# Mutating a nanobody against a CBS domain-containing protein

Our target is a CBS domain-containing protein from Gammaproteobacteria.

Target sequence: MLVSDYMSSTPITVQQEDNYDLAFEIMEKKNMHHLPVVDNENQVVGIVTRRDLQLAARYFKEAPVEIAEVMHTPVYTTNANTPLASAAKQMNDNRIGCLPVIGDDKIVAGMLTETDLIRALSDLLDS

Starting nanobody, numbered sequentially rather than by an antibody scheme: QVQLVESGGGLVQAGDSLRLSCAASGRTDSTATAGWFRQALGKEREFVAVINLTSGRTYYTDSVKGRFTISRDNAKNTVYLQMNSLKPEDTAVYYCARKKSRNIVRFLFEENIDYWGQGTQVTVSS

Computed backbone of the complex, before any changes:
């Protein structure tokens, strides 16, 4: 099983200089829990989570806050052709809930999440 | 691999000012946020102030806003806390802190801090 067998494609990213409210609105409207953060060359520079945005909203109500100031860094990534077990081990060892999937050009191709790993486990147990 | 040394603490009267310094050494370029916590006797350590070392953006706990100012001198790898209009309730051990990431929300919670100083005592008598 490969990362590509269980990852989801996502065309939605945010820029590190955007206000965190933009990421919050996207997550609410699209029912998402994680968004990859990119630079001006579309390279992944971080991950922003719904929990971090909720904390920012709770403590920084009136202060302008950029996504760069609420995102997780460093960001760990994977590739579509990586064995799923290797990606799962990376997520477990680093205690992270998602991995951006990048292509050869280092551009985001998808996301692998804990929900995807649970679906993979369900498929294995049914076989 | 980052060492933090505070200085500038002492005994002062209410209404006085103090300036704390935190000199960093080692691989200081690996840190992106810096700030201060304090711990009063018998209480949990609490967040006081944070600065983004690149942008200079700051945030303060409510009880010190308008009285305390955090600043940085990146050439000296030093962060300062200017404490004006000191009150007896400001009496505490003040700890310098640094974190690798720019995430200022995570800085508010002491379990996310990567590097700590040993602390400096500030005592404000009435």
């Amino acid at each position: 099983m490969l990362v590509s067998d269980y990852m989801s494609s996502t065309p939605i990213t945010v820029q590190q200089e955007d206000n965190y409210d933009l990421a919050f609105e996207i997550m609410e409207k699209k029912n998402m829990h994680h968004l990859p953060v990119v630079d001006n060359e579309n390279q992944v520079v971080g991950i922003v989570t719904r929990r971090d945005l909720q904390l920012a909203a709770r403590y920084f109500k009136e202060a302008p806050v950029e996504i760069a100031e609420v995102m997780h860094t460093p960001v760990y990534t994977t590739n579509a052709n990586t064995p799923l077990a290797s990606a799962a081990k990376q997520m477990n060892d680093n205690r992270i809930g998602c991995l951006p999937v990048i292509g050869d050009d280092k551009i985001v191709a998808g996301m692998l999440t804990e929900t995807d790993l649970i679906r993979a486990l369900s498929d294995l147990l049914d076989s | 691999q980052v060492q933090l040394v505070e200085s500038g603490g002492g005994l002062v009267q209410a209404g006085d000012s103090l300036r704390l310094s935190c000199a960093a050494s080692g691989r200081t370029d690996s840190t992106a946020t810096a700030g201060w916590f304090r711990q009063a006797l018998g209480k949990e350590r609490e967040f006081v102030a944070v600065i983004n070392l690149t942008s200079g953006r700051t945030y303060y706990t409510d009880s010190v806003k308008g009285r305390f100012t955090i600043s940085r001198d990146n050439a000296k790898n030093t962060v300062y806390l200017q404490m004006n209009s000191l009150k007896p309730e400001d009496t505490a051990v003040y700890y310098c802190a640094r974190k690798k990431s720019r995430n200022i929300v995570r800085f508010l919670f002491e379990e996310n801090i990567d590097y700590w100083g040993q602390g400096t005592q500030v005592t404000v008598s009435s």

Every structure here is predicted, and every outcome is a computed score of the interface, untested by experiment.

## Step 1: asparagine 103 to alanine, isoleucine 104 to leucine

We begin with alanine and leucine in the binder's CDR3 loop, and the pair is inferior by the score. One mutation removes an amide and the other shifts a hydrophobic branch, but neither design docks reliably, so contacts cannot tell us why. The starting sequence remains our template, the best design so far.

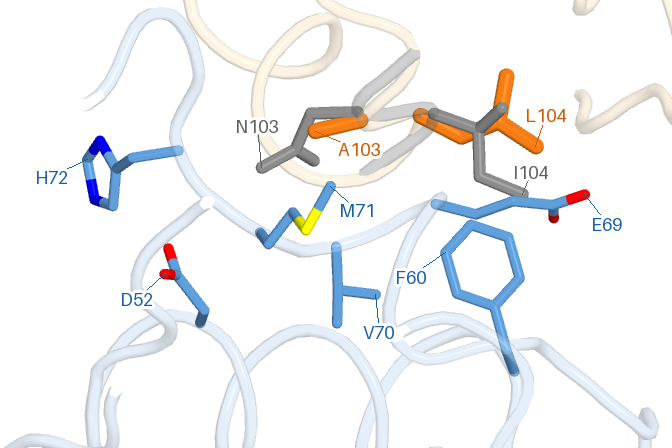
Asparagine 103 to alanine and isoleucine 104 to leucine, with old side chains gray, new ones orange, and target residues, including Asp52, Phe60 and Glu69, blue. Each close-up shows one of several predicted models, with close polar atoms joined by dashes; the discussion ignores those that don't recur across predictions.

## Step 2: asparagine 103 to valine

Valine alone at position 103 also scores as inferior. Both nonpolar replacements have now lost, hinting that the amide matters, though we have no dependable structure to check.

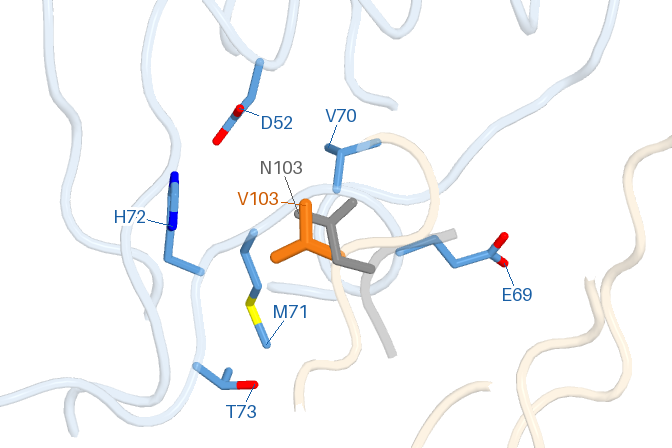
Asparagine 103 to valine, near target Asp52, Val70 and Met71.

## Step 3: valine 105 to arginine

Further along CDR3, arginine at 105 is inferior to the template. A compact hydrophobic group becomes long and charged, and the binder's placement stays too uncertain to interpret.

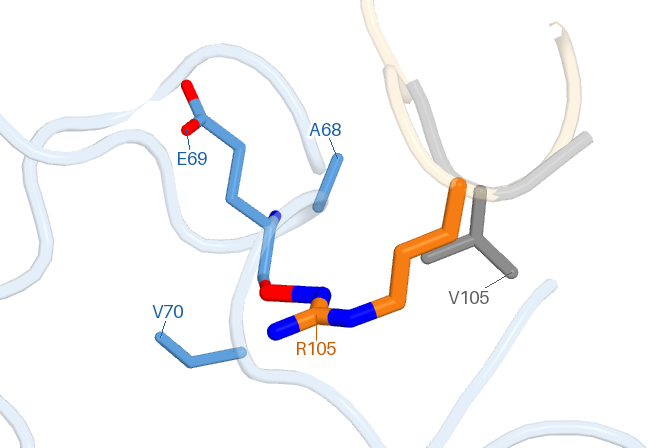
Valine 105 to arginine, with the old binder laid onto the new pose beside target Ala68, Glu69 and Val70.

## Step 4: arginine 57 to tyrosine, asparagine 112 to aspartate

Tyrosine in CDR2 together with aspartate in CDR3 is superior by the score, and both enter the template. Now we have a pose we can read. The binder's Tyr57 rests against target Val65 and Glu69, where its ring can cover nonpolar atoms, while its Asp112 makes no consistent contact. It is tempting to credit the tyrosine, but the mutations arrive together, and both also make the binder's charge more negative.

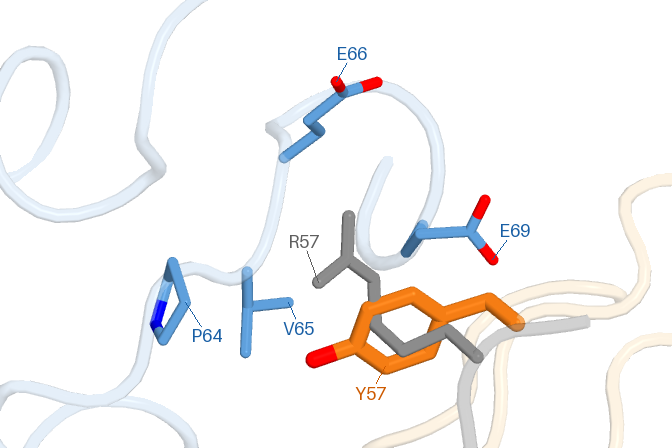
Arginine 57 to tyrosine, beside target Pro64, Val65, Glu66 and Glu69.

## Step 5: serine 55 to aspartate, isoleucine 104 to glycine

With aspartate in CDR2 and glycine in CDR3, the design is far inferior. In the template, Ser55 hydrogen-bonds to target Glu69, while Ile104 lies against target Phe60 and Glu69 and pairs its backbone with that glutamate's. The variant loses a reliable pose. Aspartate may repel the glutamate, and glycine removes hydrophobic bulk while loosening the loop; either could be responsible.

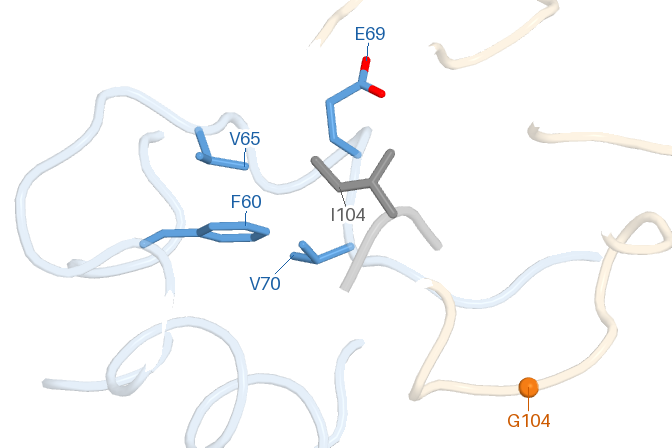
Isoleucine 104 to glycine, with the variant laid onto the earlier pose near target Phe60 and Glu69.

## Step 6: phenylalanine 109 to histidine

Histidine at CDR3 position 109 proves inferior. The template's Phe109 sits against Leu55 and Tyr59 on a target helix, whereas the variant's docking is uncertain. Histidine keeps a ring, but a smaller, more polar one, which probably suits this hydrophobic patch less well.

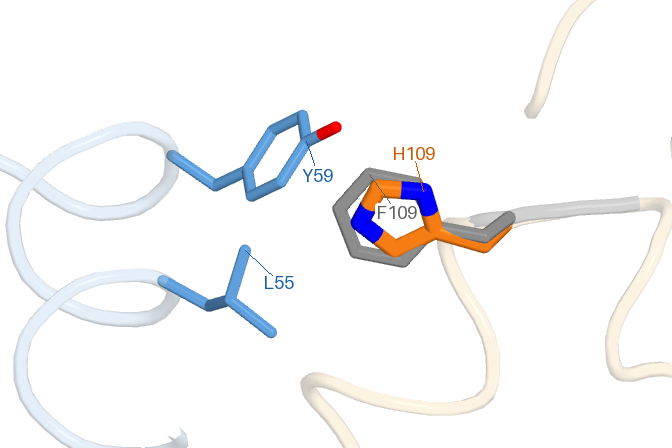
Phenylalanine 109 to histidine, next to target Leu55 and Tyr59.

## Step 7: arginine 106 to lysine

Lysine at CDR3 position 106 is far inferior by the score. The binder's Arg106 forms a salt bridge with target Asp52, despite the positive charge of target Arg51 nearby. Lysine preserves the charge, yet the pose becomes unreliable. We can infer that arginine's reach, or its flat group of hydrogen-bond donors, matters here.

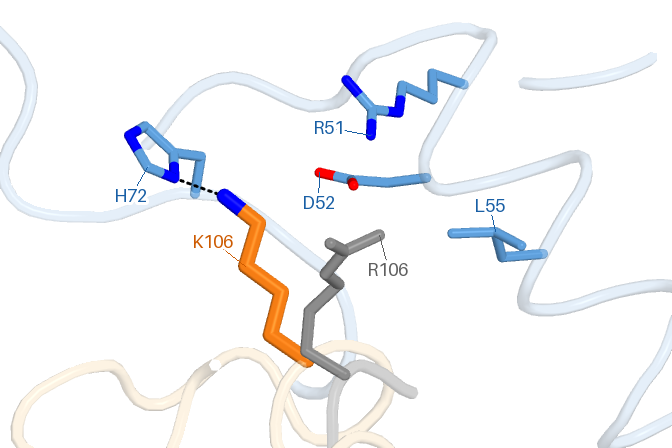
Arginine 106 to lysine, among target Arg51, Asp52, Leu55 and His72.

## Step 8: tyrosine 57 to aspartate, arginine 102 to lysine

Pairing aspartate in CDR2 with lysine in CDR3 gives a markedly inferior design. The template's Arg102 hydrogen-bonds to the backbone of target Ala68 and lies along Ala68, Met71 and Thr73. Lysine may not reproduce that fit, and Asp57 replaces the binder's ring with a negative charge near target Glu69. The variant has no trustworthy pose, and we cannot separate the two effects.

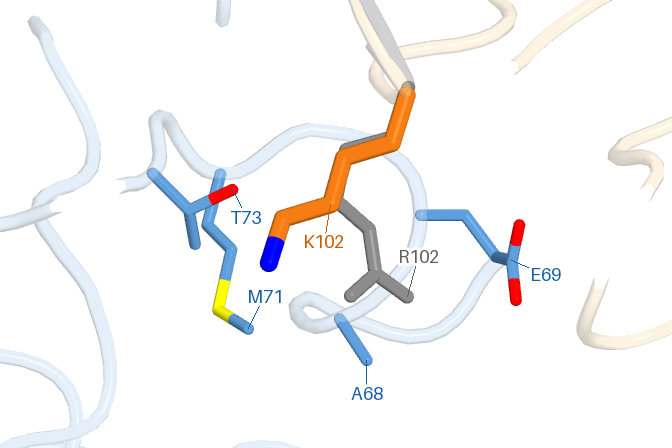
Arginine 102 to lysine, with the variant laid onto the earlier pose near target Ala68, Glu69, Met71 and Thr73.

## Step 9: valine 105 to leucine

Leucine at CDR3 position 105 comes out inferior. The binder's Val105 nestles against target Asp52, Leu55 and Phe60, and with leucine the placement becomes doubtful. Since arginine also loses here, this spot may have room only for a compact side chain.

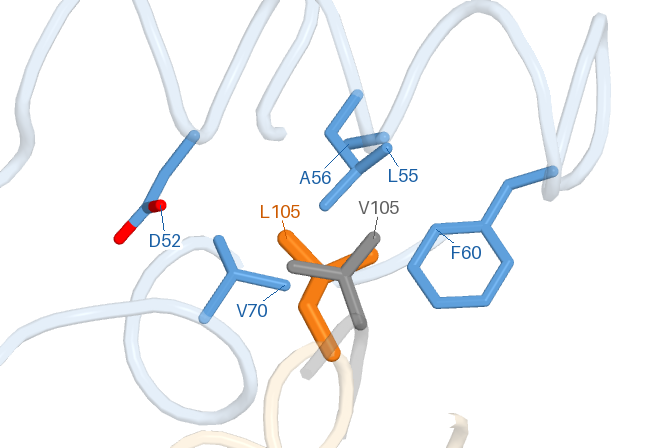
Valine 105 to leucine, near target Asp52, Leu55, Ala56 and Phe60.

## Step 10: serine 55 to threonine, tyrosine 57 to arginine

Threonine and arginine in CDR2 score about level with the template, which we keep. Thr55 only grazes target Glu69, where serine makes a hydrogen bond. Arg57 trades tyrosine's packing for a salt bridge to Glu69 and a hydrogen bond to the backbone of target Pro64.

Elsewhere, binder Asn103 gains a hydrogen bond to the backbone of target Met71. Binder Tyr59 and Arg102 lose theirs to the backbones of target Tyr59 and Ala68, respectively, and binder Phe109 leaves target Tyr59. Gains and losses seem to cancel. Notice that the original arginine is back at no clear net cost, another reason not to credit tyrosine alone for step 4.

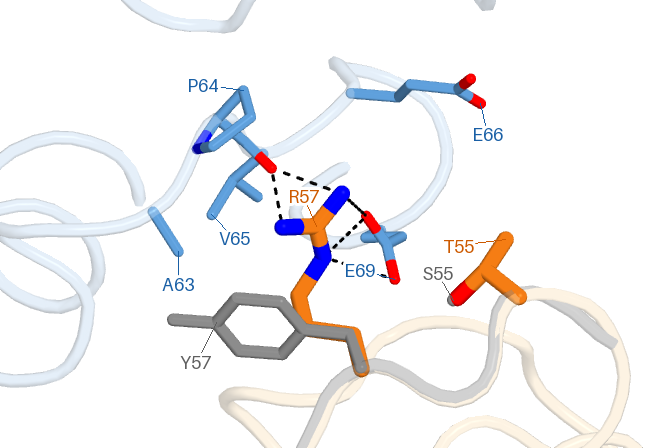
Tyrosine 57 to arginine and serine 55 to threonine, with the old binder laid onto the new pose near target Pro64, Val65 and Glu69.

## Step 11: asparagine 103 to lysine, phenylalanine 109 to leucine

Lysine and leucine in CDR3 are inferior by a wide margin. The template's Asn103 hydrogen-bonds to target Asp52 and to the backbone of Val70, a residue it also leans against. Lysine may be too long for that arrangement, while leucine gives up the aromatic face against target Leu55 and Tyr59. Either change could explain why the variant docks unconvincingly.

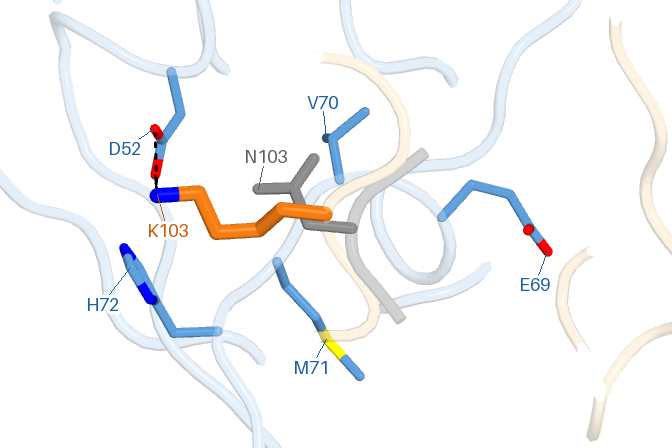
Asparagine 103 to lysine, near target Asp52, Val70 and Met71.

## Step 12: tyrosine 57 to valine, arginine 106 to lysine

Valine in CDR2 combined with lysine in CDR3 is far inferior, and no clear pose emerges. Valine offers less surface to target Val65 and Glu69, and lysine alters the salt-bridge partner of target Asp52. That lysine causes a large loss by itself, so we learn little about the valine.

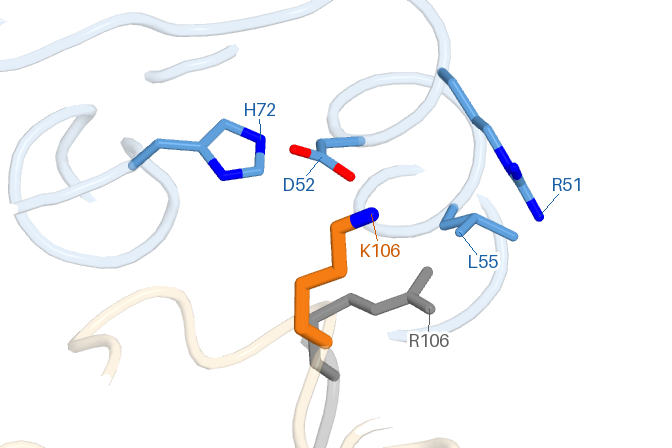
Arginine 106 to lysine, with target Arg51, Asp52, Leu55 and His72.

## Step 13: asparagine 103 to aspartate

By the score, aspartate at CDR3 position 103 is inferior, and the pose is again uncertain. Aspartate has nearly asparagine's shape, but it cannot donate side-chain hydrogen bonds to target Asp52 or the Val70 backbone, and it may repel Asp52. Every replacement tried here fits a preference for a short, neutral amide.

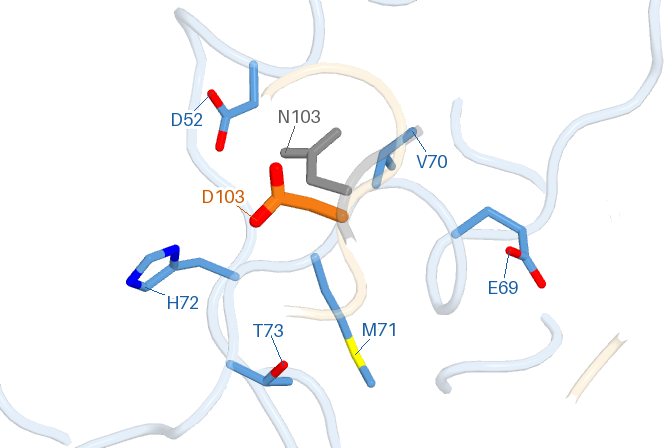
Asparagine 103 to aspartate, beside target Asp52, Val70 and Met71.

## Step 14: asparagine 52 to serine

Serine at the binder's CDR2 position 52 is far superior by the score and joins the template. The old asparagine hydrogen-bonds to target Glu69, which serine hardly reaches. The gains appear in CDR3: Ser101 hydrogen-bonds to the backbone of target Thr73, and Asn103 pairs backbone to backbone with target Met71. Perhaps the smaller side chain lets CDR3 settle more closely, repaying the lost bond.

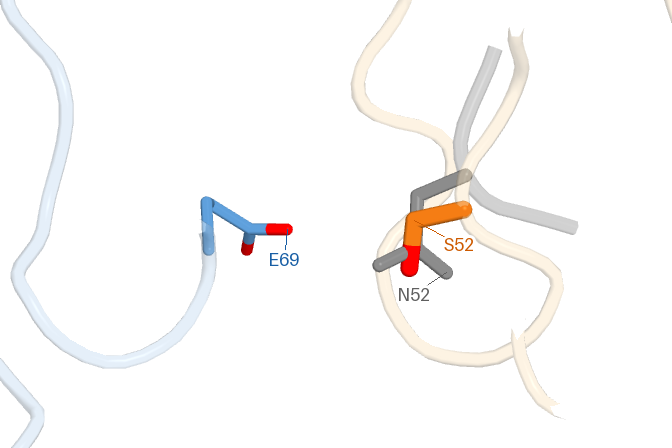
Asparagine 52 to serine, next to target Glu69.

## Step 15: lysine 99 to asparagine

Asparagine at CDR3 position 99 is superior, and we carry it forward. Neither side chain holds a steady contact with the target. Binder Arg102 picks up packing against target Met71, a contact also seen in an earlier template. The effect may be indirect, through loop shape or charge; the contacts do not settle it.

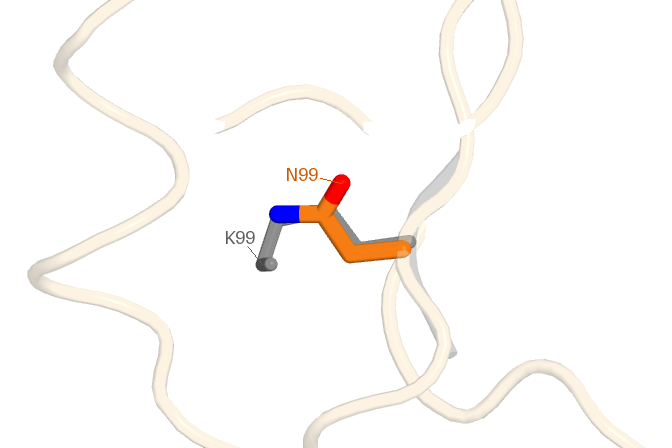
Lysine 99 to asparagine, with no target residue close enough to draw.

## The resulting design

Our best design carries asparagine 52 to serine, arginine 57 to tyrosine, lysine 99 to asparagine and asparagine 112 to aspartate. It is far superior to the start by the score, and its interface is predicted with moderate confidence.

Final sequence: QVQLVESGGGLVQAGDSLRLSCAASGRTDSTATAGWFRQALGKEREFVAVISLTSGYTYYTDSVKGRFTISRDNAKNTVYLQMNSLKPEDTAVYYCARNKSRNIVRFLFEEDIDYWGQGTQVTVSS

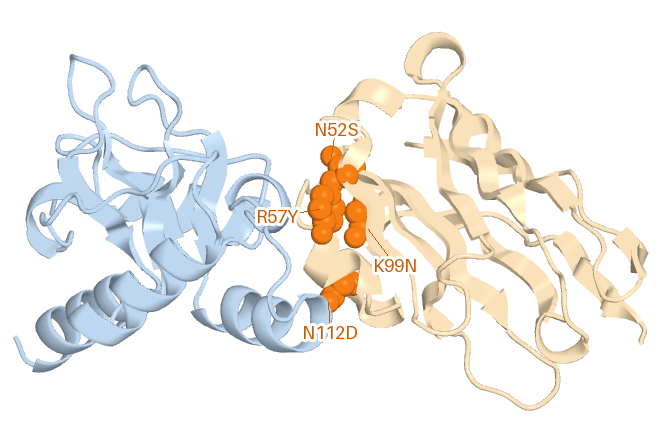
The whole final complex, with the target pale blue, the binder pale orange and side chains that differ from the start as orange spheres.

## What this target wants from a binder

The predictions favor an interface carried mainly by CDR3. On its polar side, they favor Arg102, which bonds to the target backbone and forms a salt bridge with Glu69; Asn103, whose amide links target Asp52 and Val70; and Arg106, paired with target Asp52. On its hydrophobic side, they favor Ile104 and a compact Val105 against target Phe60, and an aromatic Phe109 against target Leu55 and Tyr59, with binder Leu108 alongside.

CDR2 supports this around target Glu69. Here the predictions favor small serines at 52 and 55 and tyrosine at 57, although arginine at 57 with threonine at 55 does about as well. The binder's Tyr59 adds contacts with target Tyr59 and Phe60.

They disfavor lysine at 106, extra bulk at 105, histidine at 109 and loss of the amide at 103. Acidic residues near target Glu69 also look risky, though we see them only in paired mutations. Every retained mutation lies outside binder residues 102 to 109, so the predictions favor preserving that stretch and adjusting the residues around it.